Mutating an antibody Fv against an ArnR1-like winged helix domain

The target was the ArnR1-like winged helix-turn-helix domain-containing protein from Thermoproteota archaeon.

Target sequence: MYALSTRSKRTRYEVYADLLNTIRMEGGCTITRASYGARIPVDRANRFLHELIRVGLVRVEEKDGSRIYKVTIRGIEFLELFSRLKKLLGEPLGYMER

Starting Fv, with heavy (H:) and light (L:) chains each numbered sequentially: VH: EVQLQQSGAELVKPGASVKLSCTASGFSIRFHAMHWVKQRPEQGLEWIGRIYPGDGDIKYDPKFQGKATITADTSSNTAYLQLSSLTSEDTAVYYCARGYPFDYWGQGTTLTVSS VL: DIVLTQSQKFMSTSVGDRVSVTCKASQNVNFFLAWYQQKPGQSPKALIYSASSRYSGVPDRFTGSGSGTDFTLTISNVQSEDLAEYFCQQDSRTPWTFGGGTKLEIK

The two are predicted to dock like this:
Amino acid sequence: MYALSTRSKRTRYEVYADLLNTIRMEGGCTITRASYGARIPVDRANRFLHELIRVGLVRVEEKDGSRIYKVTIRGIEFLELFSRLKKLLGEPLGYMER
Amino acid sequence: EVQLQQSGAELVKPGASVKLSCTASGFSIRFHAMHWVKQRPEQGLEWIGRIYPGDGDIKYDPKFQGKATITADTSSNTAYLQLSSLTSEDTAVYYCARGYPFDYWGQGTTLTVSS
Amino acid sequence: DIVLTQSQKFMSTSVGDRVSVTCKASQNVNFFLAWYQQKPGQSPKALIYSASSRYSGVPDRFTGSGSGTDFTLTISNVQSEDLAEYFCQQDSRTPWTFGGGTKLEIK
């Protein structure tokens, strides 16, 4: 019942959260690092990141000419709201596996 | 609906300066990169630079350092391109655009530099 | 700077045909390549991002392919409204650069 692996199919919004968290924890990162951290192929990570950029949750910066992704203030807000939404839906806490 | 509305055509003399504008609707420029692109028939499309209006972070193509000044005003949701010391080489259509890569483009502003 | 070369400046075709527009990068751009359509008298319109991903509202007869240095935009079942100039653009490394364009004529 309690899935702890990436084998369970995530919703689009869960993948967004995993990408945003990965980028935030790295203080900004490349597509390859974001892909690895969110456990999705690079081409899919790029499609998701393109959407996150389009809606203003992620920004692209240039470091030594190369693309670096960073989370915007709106991306941080998404993570906070998503966490609160999961709590409101009665997500189990405490003694259960994380 | 996302739109980028640019200022009207300009006819200016060599040596002058001009300031072009790009006003966004359907989104806030605070959360996006706003770009400027130059188009000439023989030289094609050239990226000038971009601004993140939320924190004022600006990047230029080195070819346009000193020629172009990109600014923005988040309260009016408008990005600007100022071009200085105009020559005939500055005669072009100038576009503003949003994103990485550019998902929305303005309609373009024709600048003609003529004596 | 990364140079993008579209070797054919002009191409001529007929309604119903298949045509391919090529773009070659001077350096590896991975899959960070976009395609734009510019119809006469209009601003560019986004077609493809990330080499092969179509923007919403772009007909499926437009197909992007390739990675690294060699890229192709294929237009199948060409329609009269496809009369335009087609540009590739890389967003792998700054400055962002564009191909020289390919003008497609419809006979």
């Amino acid at each position: 019942m309690y899935a702890l692996s990436t084998r369970s199919k995530r919703t689009r919004y869960e993948v967004y959260a995993d990408l945003l968290n990965t980028i935030r924890m790295e203080g900004g990162c490349t597509i390859t690092r974001a892909s690895y951290g969110a456990r999705i192929p690079v081409d899919r990570a790029n499609r998701f990141l393109h959407e996150l950029i389009r809606v203003g949750l992620v920004r692209v910066e240039e470091k030594d000419g190369s693309r670096i992704y960073k989370v915007t203030i709106r991306g941080i807000e998404f993570l906070e709201l998503f966490s609160r939404l999961k709590k409101l839906l009665g997500e189990p806490l405490g003694y259960m596996e994380r | 609906e996302v739109q980028l509305q640019q200022s009207g055509a300009e006819l200016v003399k060599p040596g002058a300066s001009v300031k072009l504008s790009c006003t966004a609707s359907g989104f806030s420029i605070r959360f996006h990169a706003m770009h400027w692109v130059k188009q000439r028939p023989e030289q094609g499309l050239e990226w000038i630079g971009r601004i993140y209006p939320g924190d004022g972070d600006i990047k230029y193509d080195p070819k346009f350092q000193g020629k172009a000044t990109i600014t923005a005003d988040t309260s009016s949701n408008t990005a600007y391109l100022q071009l200085s010391s105009l020559t005939s080489e500055d005669t072009a259509v100038y576009y503003c655009a949003r994103g990485y890569p550019f998902d929305y483009w303005g309609q373009g502003t024709t600048l003609t530099v003529s004596s | 700077d990364i140079v993008l070369t579209q070797s054919q400046k002009f191409m001529s075709t007929s309604v119903g045909d298949r045509v391919s527009v090529t773009c070659k990068a001077s350096q590896n751009v991975n899959f960070f390549l976009a395609w734009y359509q510019q119809k006469p008298g209009q601003s560019p319109k986004a077609l493809i991002y990330s080499a092969s991903s179509r923007y919403s509202g772009v007909p499926d007869r437009f197909t992007g392919s390739g990675s690294g240095t060699d890229f192709t935009l294929t237009i199948s079942n060409v329609q009269s409204e496809d009369l335009a100039e087609y540009f590739c653009q890389q967003d792998s490394r700054t400055p962002w650069t564009f191909g020289g364009g390919t003008k497609l004529e419809i006979k």

All structures and effects described here were predicted, and none came from binding measurements.

The first mutant, H:Y52W + H:R98L + L:F32W, was predicted to be strongly deleterious. H:Tyr52 in CDR-H2 had lain against Arg59 and Val60 of the target (whose residues take no prefix), hydrogen bonding to the Val60 backbone. L:Phe32 in CDR-L1 had contacted Ile31 and Arg67, while H:Arg98 sat near the similarly charged Arg54. The mutant could not be placed reliably, leaving the cause unclear and the starting Fv as the working design.

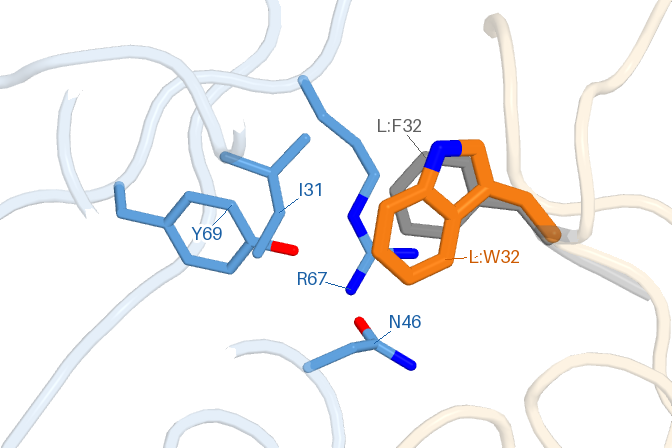
L:F32W overlaid on the earlier pose near Ile31, Asn46 and Arg67, with the old side chain gray, the new one orange and target residues blue. Throughout, dashed lines are the polar contacts of just the one model drawn; the text follows the consensus of the predictions, so the two can differ.

H:Y100R + L:Y49G + L:Y55F was predicted to be neutral and was not kept. H:Tyr100 in CDR-H3 had touched Val60 and hydrogen bonded to Glu62, and both light-chain tyrosines had rested against His50. The mutant bound in a different pose, with H:Arg100 at Thr22, Met25 and Gly37 and the light-chain replacements near Met96, so it said little about the original site.

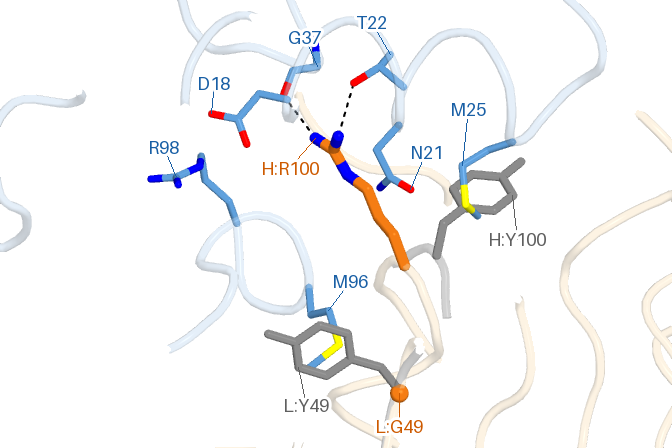
H:Y100R and L:Y49G near Thr22, Met25, Gly37 and Met96, with the old binder overlaid on the new pose.

For L:F32D the prediction was also neutral. Aspartate traded the ring's contacts with Ile31 and Arg67 for a salt bridge to Arg67, while L:Phe31 lost Val42 and Asn46, and L:Ser50 lost its hydrogen bond to Asn46. The charge pair may have just offset those losses, and the working design was unchanged.

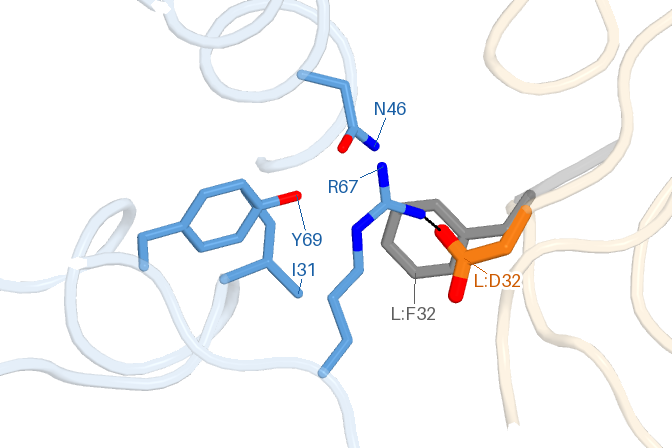
L:F32D with Ile31, Asn46, Arg67 and Tyr69.

H:G99I + L:R93G was predicted to be highly deleterious, with no dependable binding mode. L:Arg93 in CDR-L3 had contacted Gly65 and hydrogen bonded to Ser66 and the Asp64 backbone. H:Gly99 had no consistent target contact, but a branched side chain there might have distorted CDR-H3. Either replacement could have been responsible.

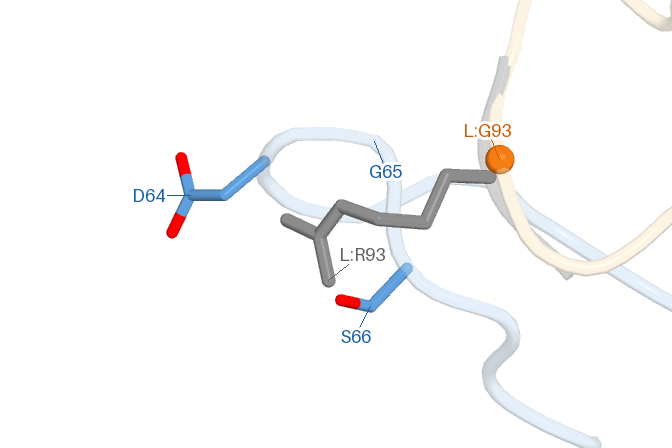
L:R93G overlaid on the earlier pose beside Asp64, Gly65 and Ser66.

L:F32T came out neutral in the prediction and was set aside. Threonine only grazed Arg67 and did not reach Ile31, and both L:Phe31 and L:Ser50 lost Asn46. The contacts did not explain why this cost so little.

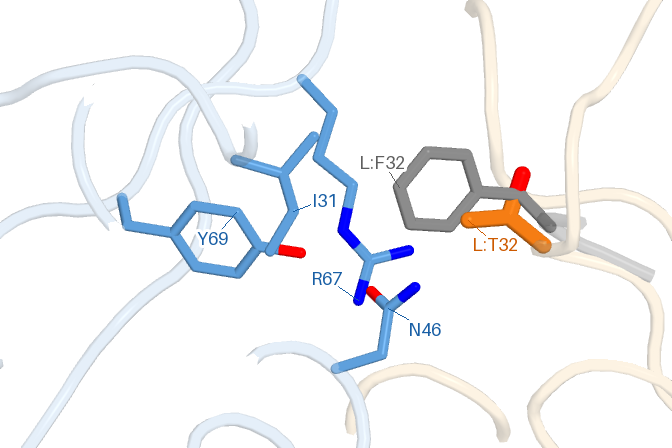
L:F32T with Ile31, Asn46, Arg67 and Tyr69.

L:T94R, in CDR-L3, was predicted to be deleterious. Arginine gained a salt bridge to Glu62, which threonine had simply touched, but the backbone hydrogen bond to Gly65 disappeared. L:Arg93 also lost its bonds to Asp64 and Ser66, and L:Phe32 lost Ile31. Fitting the long side chain probably disturbed the loop more than the charge pair was worth.

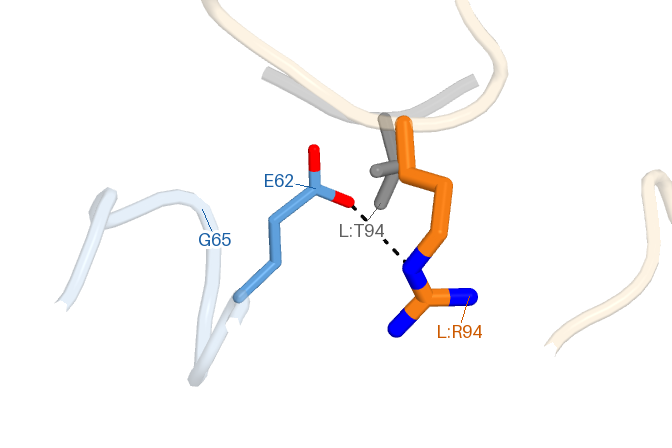
L:T94R with Glu62 and Gly65.

With H:R50K, in CDR-H2, the predicted effect was again deleterious. Lysine preserved the salt bridge to Glu62, yet H:Tyr52 no longer rested on Val60, L:Phe32 lost Ile31, and L:Arg93 lost its Asp64 bond. Charge alone was apparently not enough, and arginine's shape may have helped seat its neighbours.

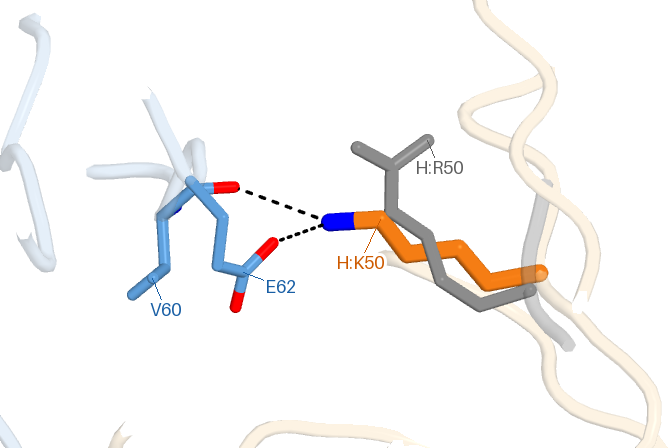
H:R50K with Val60 and Glu62.

L:Y49H + L:W96K was predicted to be beneficial and became the working design. At framework position L:49, histidine kept tyrosine's contact with His50 and added a hydrogen bond. In CDR-L3, lysine turned tryptophan's contact with Glu62 into a salt bridge, and L:Thr94 gained a hydrogen bond to the same glutamate. H:Arg50 gave up its own bridge, and the L:Phe32 contact with Ile31 and L:Arg93 bond to Asp64 went too. Better polar pairing plausibly outweighed this, though neither replacement was tested alone.

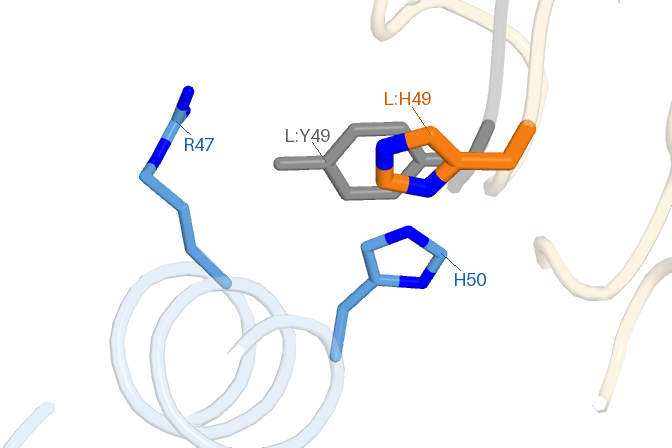
L:Y49H with Arg47 and His50.

H:D57S + H:D103W + L:F32W was predicted to be severely deleterious, and its placement was uncertain. It removed the salt bridge from H:Asp57 to Arg59, along with that aspartate's proximity to Glu61. It also put bulky rings at H:103, which had brushed Arg54, and at L:32, beside Arg67. Their effects could not be separated.

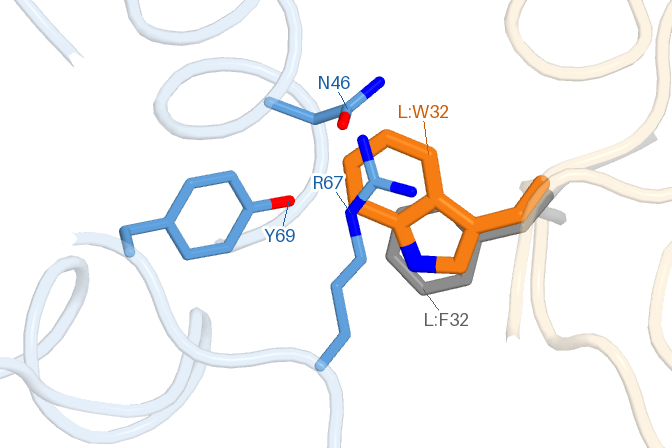
L:F32W overlaid on the earlier pose near Asn46, Arg67 and Tyr69.

L:F32W alone was predicted to be beneficial and was carried forward. Where phenylalanine now reached only Arg67, the larger indole spanned Ile31, Asn46 and Arg67. That coverage seemed to outweigh the loss of H:Tyr52's side-chain contact with Val60 and L:Thr94's bond to Glu62. The two earlier mutants containing this tryptophan had therefore probably suffered from their other replacements.

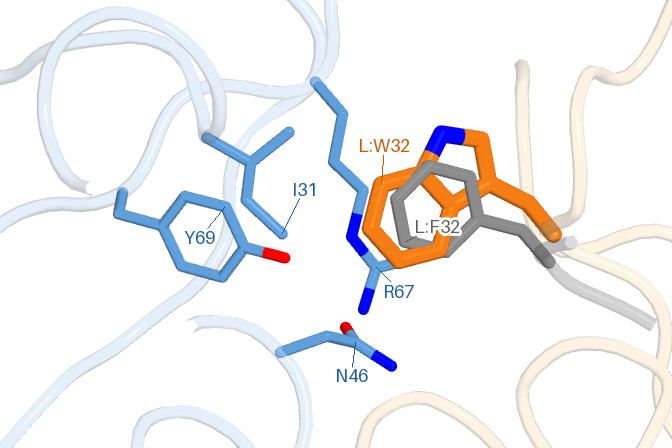
L:F32W with Ile31, Asn46, Arg67 and Tyr69.

For H:F31Y + L:Y55F + L:S92L, the predicted effect was beneficial, and all three joined the working design. H:Tyr31 in CDR-H1 kept Gly56 and Arg74 but lost Ile73, L:Phe55 touched His50 more lightly than tyrosine had, and L:Leu92 skimmed Glu62, Gly65 and Arg67 where serine had skimmed only Glu62. These contacts hardly explained the gain. It may have come from a small shift that brought H:His32 onto Arg54 and H:Pro101 onto His50, although L:Lys96 moved near Arg67 and H:Tyr100 lost a backbone bond to that residue.

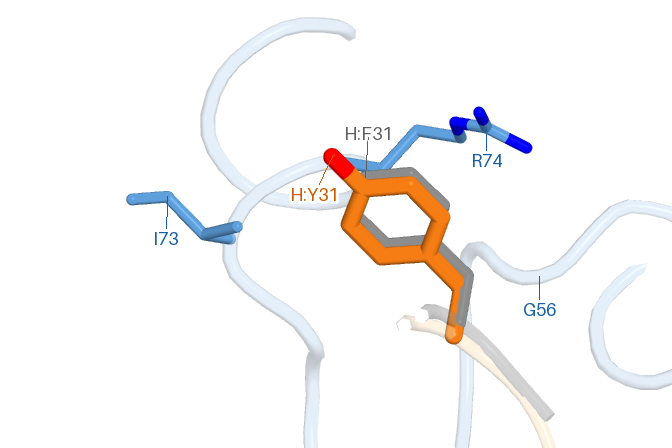
H:F31Y with Gly56, Ile73 and Arg74.

H:R50Y + L:L92D + L:K96H was predicted to be strongly deleterious and gave no trustworthy complex. All three positions had bordered Glu62, with L:Lys96 supplying the salt bridge. Removing two positive charges and adding a negative one probably made the surroundings inhospitable to that glutamate.

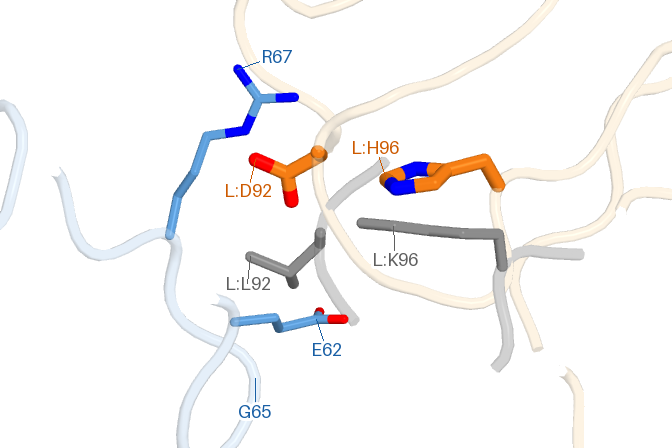
L:L92D and L:K96H with Glu62, Gly65 and Arg67.

The prediction for H:Y31D + H:P101N was heavily deleterious, again without a reliable pose. Two rings gave way to small polar side chains: the tyrosine against Gly56 and Arg74, and the CDR-H3 proline against His50. An aspartate near Arg74 evidently did not compensate, and losing proline may also have loosened the loop.

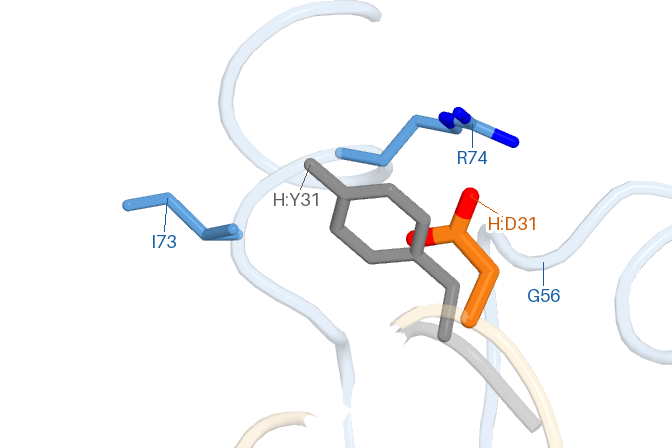
H:Y31D overlaid on the earlier pose near Gly56, Ile73 and Arg74.

H:Y31L + H:Y100F was predicted to be very deleterious. Leucine held Arg74 but lost Gly56. Phenylalanine stayed on Val60 but, lacking the hydroxyl, lost tyrosine's hydrogen bond and contact with Glu62. H:Arg50 regained its bridge to Glu62 and L:Lys96 moved away from Arg67, without rescuing the mutant. The hydroxyl was a likely factor, but the H:31 replacement could have contributed.

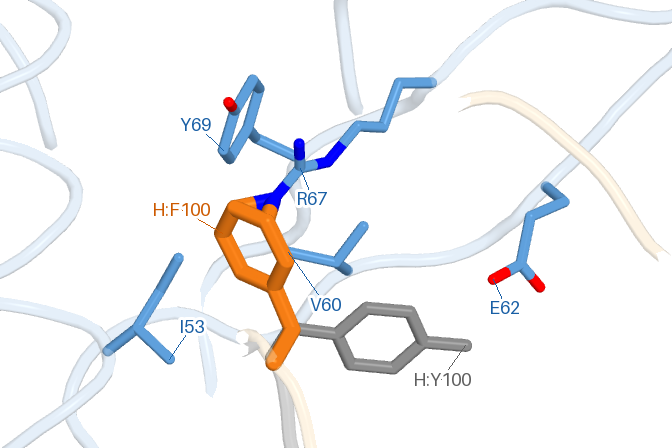
H:Y100F with Val60, Glu62, Arg67 and Tyr69.

H:P101V + L:F31Y looked strongly deleterious in the prediction, and no pose could be trusted. Proline had sat against His50 and L:Phe31 against Val42. Valine may have reshaped CDR-H3, or the added hydroxyl may have suited the nonpolar Val42 poorly.

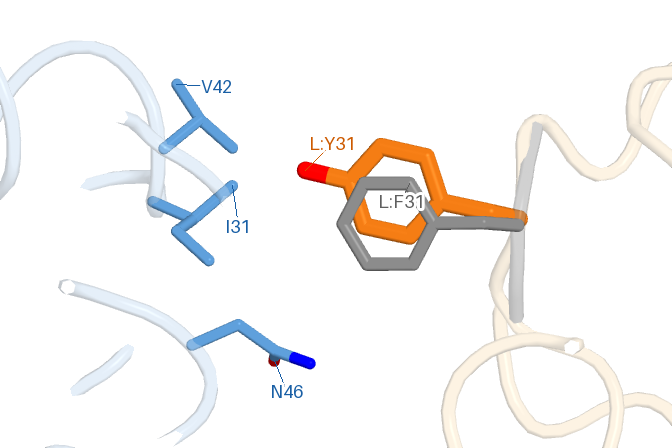
L:F31Y with Ile31, Val42 and Asn46.

H:H32L + L:F55Y + L:R93T was predicted to be deleterious. Leucine still contacted Arg54 and the restored tyrosine sat more fully against His50, but threonine only brushed Glu62 and Gly65, where arginine had lain against Gly65. H:Tyr31 lost Gly56, H:Pro101 lost His50, and H:Arg98 approached the positive Arg54. Several small setbacks probably added up.

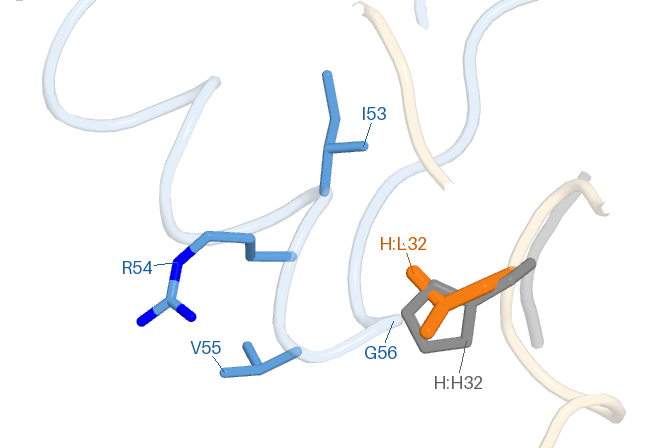
H:H32L with Ile53, Arg54, Val55 and Gly56.

For H:Y52F + H:P101G + L:R93G, the prediction was deleterious. Phenylalanine kept Arg59 but lost Val60, including the backbone hydrogen bond. The glycines gave up the contacts with His50 and Gly65. H:Arg50 bridged to Glu62 but also neared Arg59, and H:His32 traded its contact with Arg54 for a bond to that residue's backbone. These rearrangements apparently fell short of what was removed.

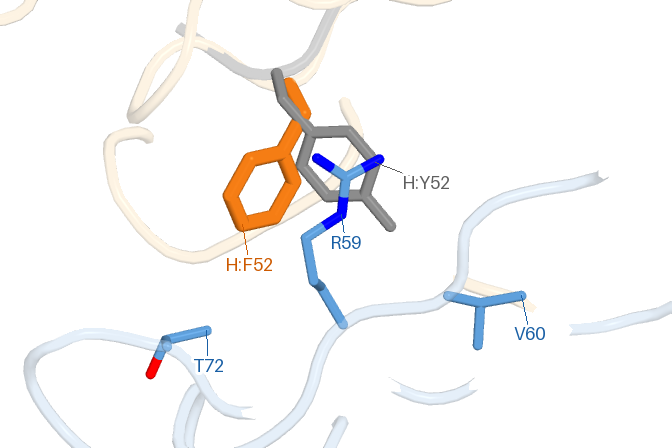
H:Y52F with Arg59, Val60 and Thr72.

The best design overall was thus H:F31Y + L:F32W + L:Y49H + L:Y55F + L:S92L + L:W96K. It was predicted to be far better than the starting Fv, with a confidently modelled interface.

Final sequence: VH: EVQLQQSGAELVKPGASVKLSCTASGFSIRYHAMHWVKQRPEQGLEWIGRIYPGDGDIKYDPKFQGKATITADTSSNTAYLQLSSLTSEDTAVYYCARGYPFDYWGQGTTLTVSS VL: DIVLTQSQKFMSTSVGDRVSVTCKASQNVNFWLAWYQQKPGQSPKALIHSASSRFSGVPDRFTGSGSGTDFTLTISNVQSEDLAEYFCQQDLRTPKTFGGGTKLEIK

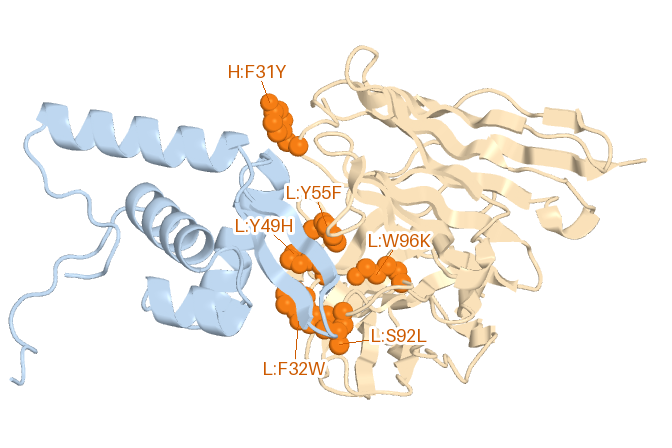
The final complex, with the target pale blue, the binder pale orange and side chains that differ from the start as orange spheres.

Taken together, the predictions favored matched polar partners along the target's strand from Arg59 to Glu62. Arg59 paired with H:Asp55 and H:Asp57, the Val60 backbone with H:Tyr52, and Glu62 with H:Tyr100 and L:Lys96. Arg67 was met by L:Asp91 and by a broad aromatic at L:32, where tryptophan was the one replacement shown to help on its own. On the helices, the favored designs placed L:His49 and H:Pro101 against His50, H:His32 against Arg54, H:Tyr31 against Arg74, L:Phe31 against Val42 and L:Ser50 at Asn46.

The predictions argued against arginine at L:94 and lysine at H:50, even though both formed salt bridges to Glu62. With less certainty, because these replacements came in groups, they also argued against stripping positive charge from around Glu62, removing the hydroxyls of H:Tyr52 or H:Tyr100, shortening L:Arg93, and replacing the rings of H:Tyr31 or H:Pro101.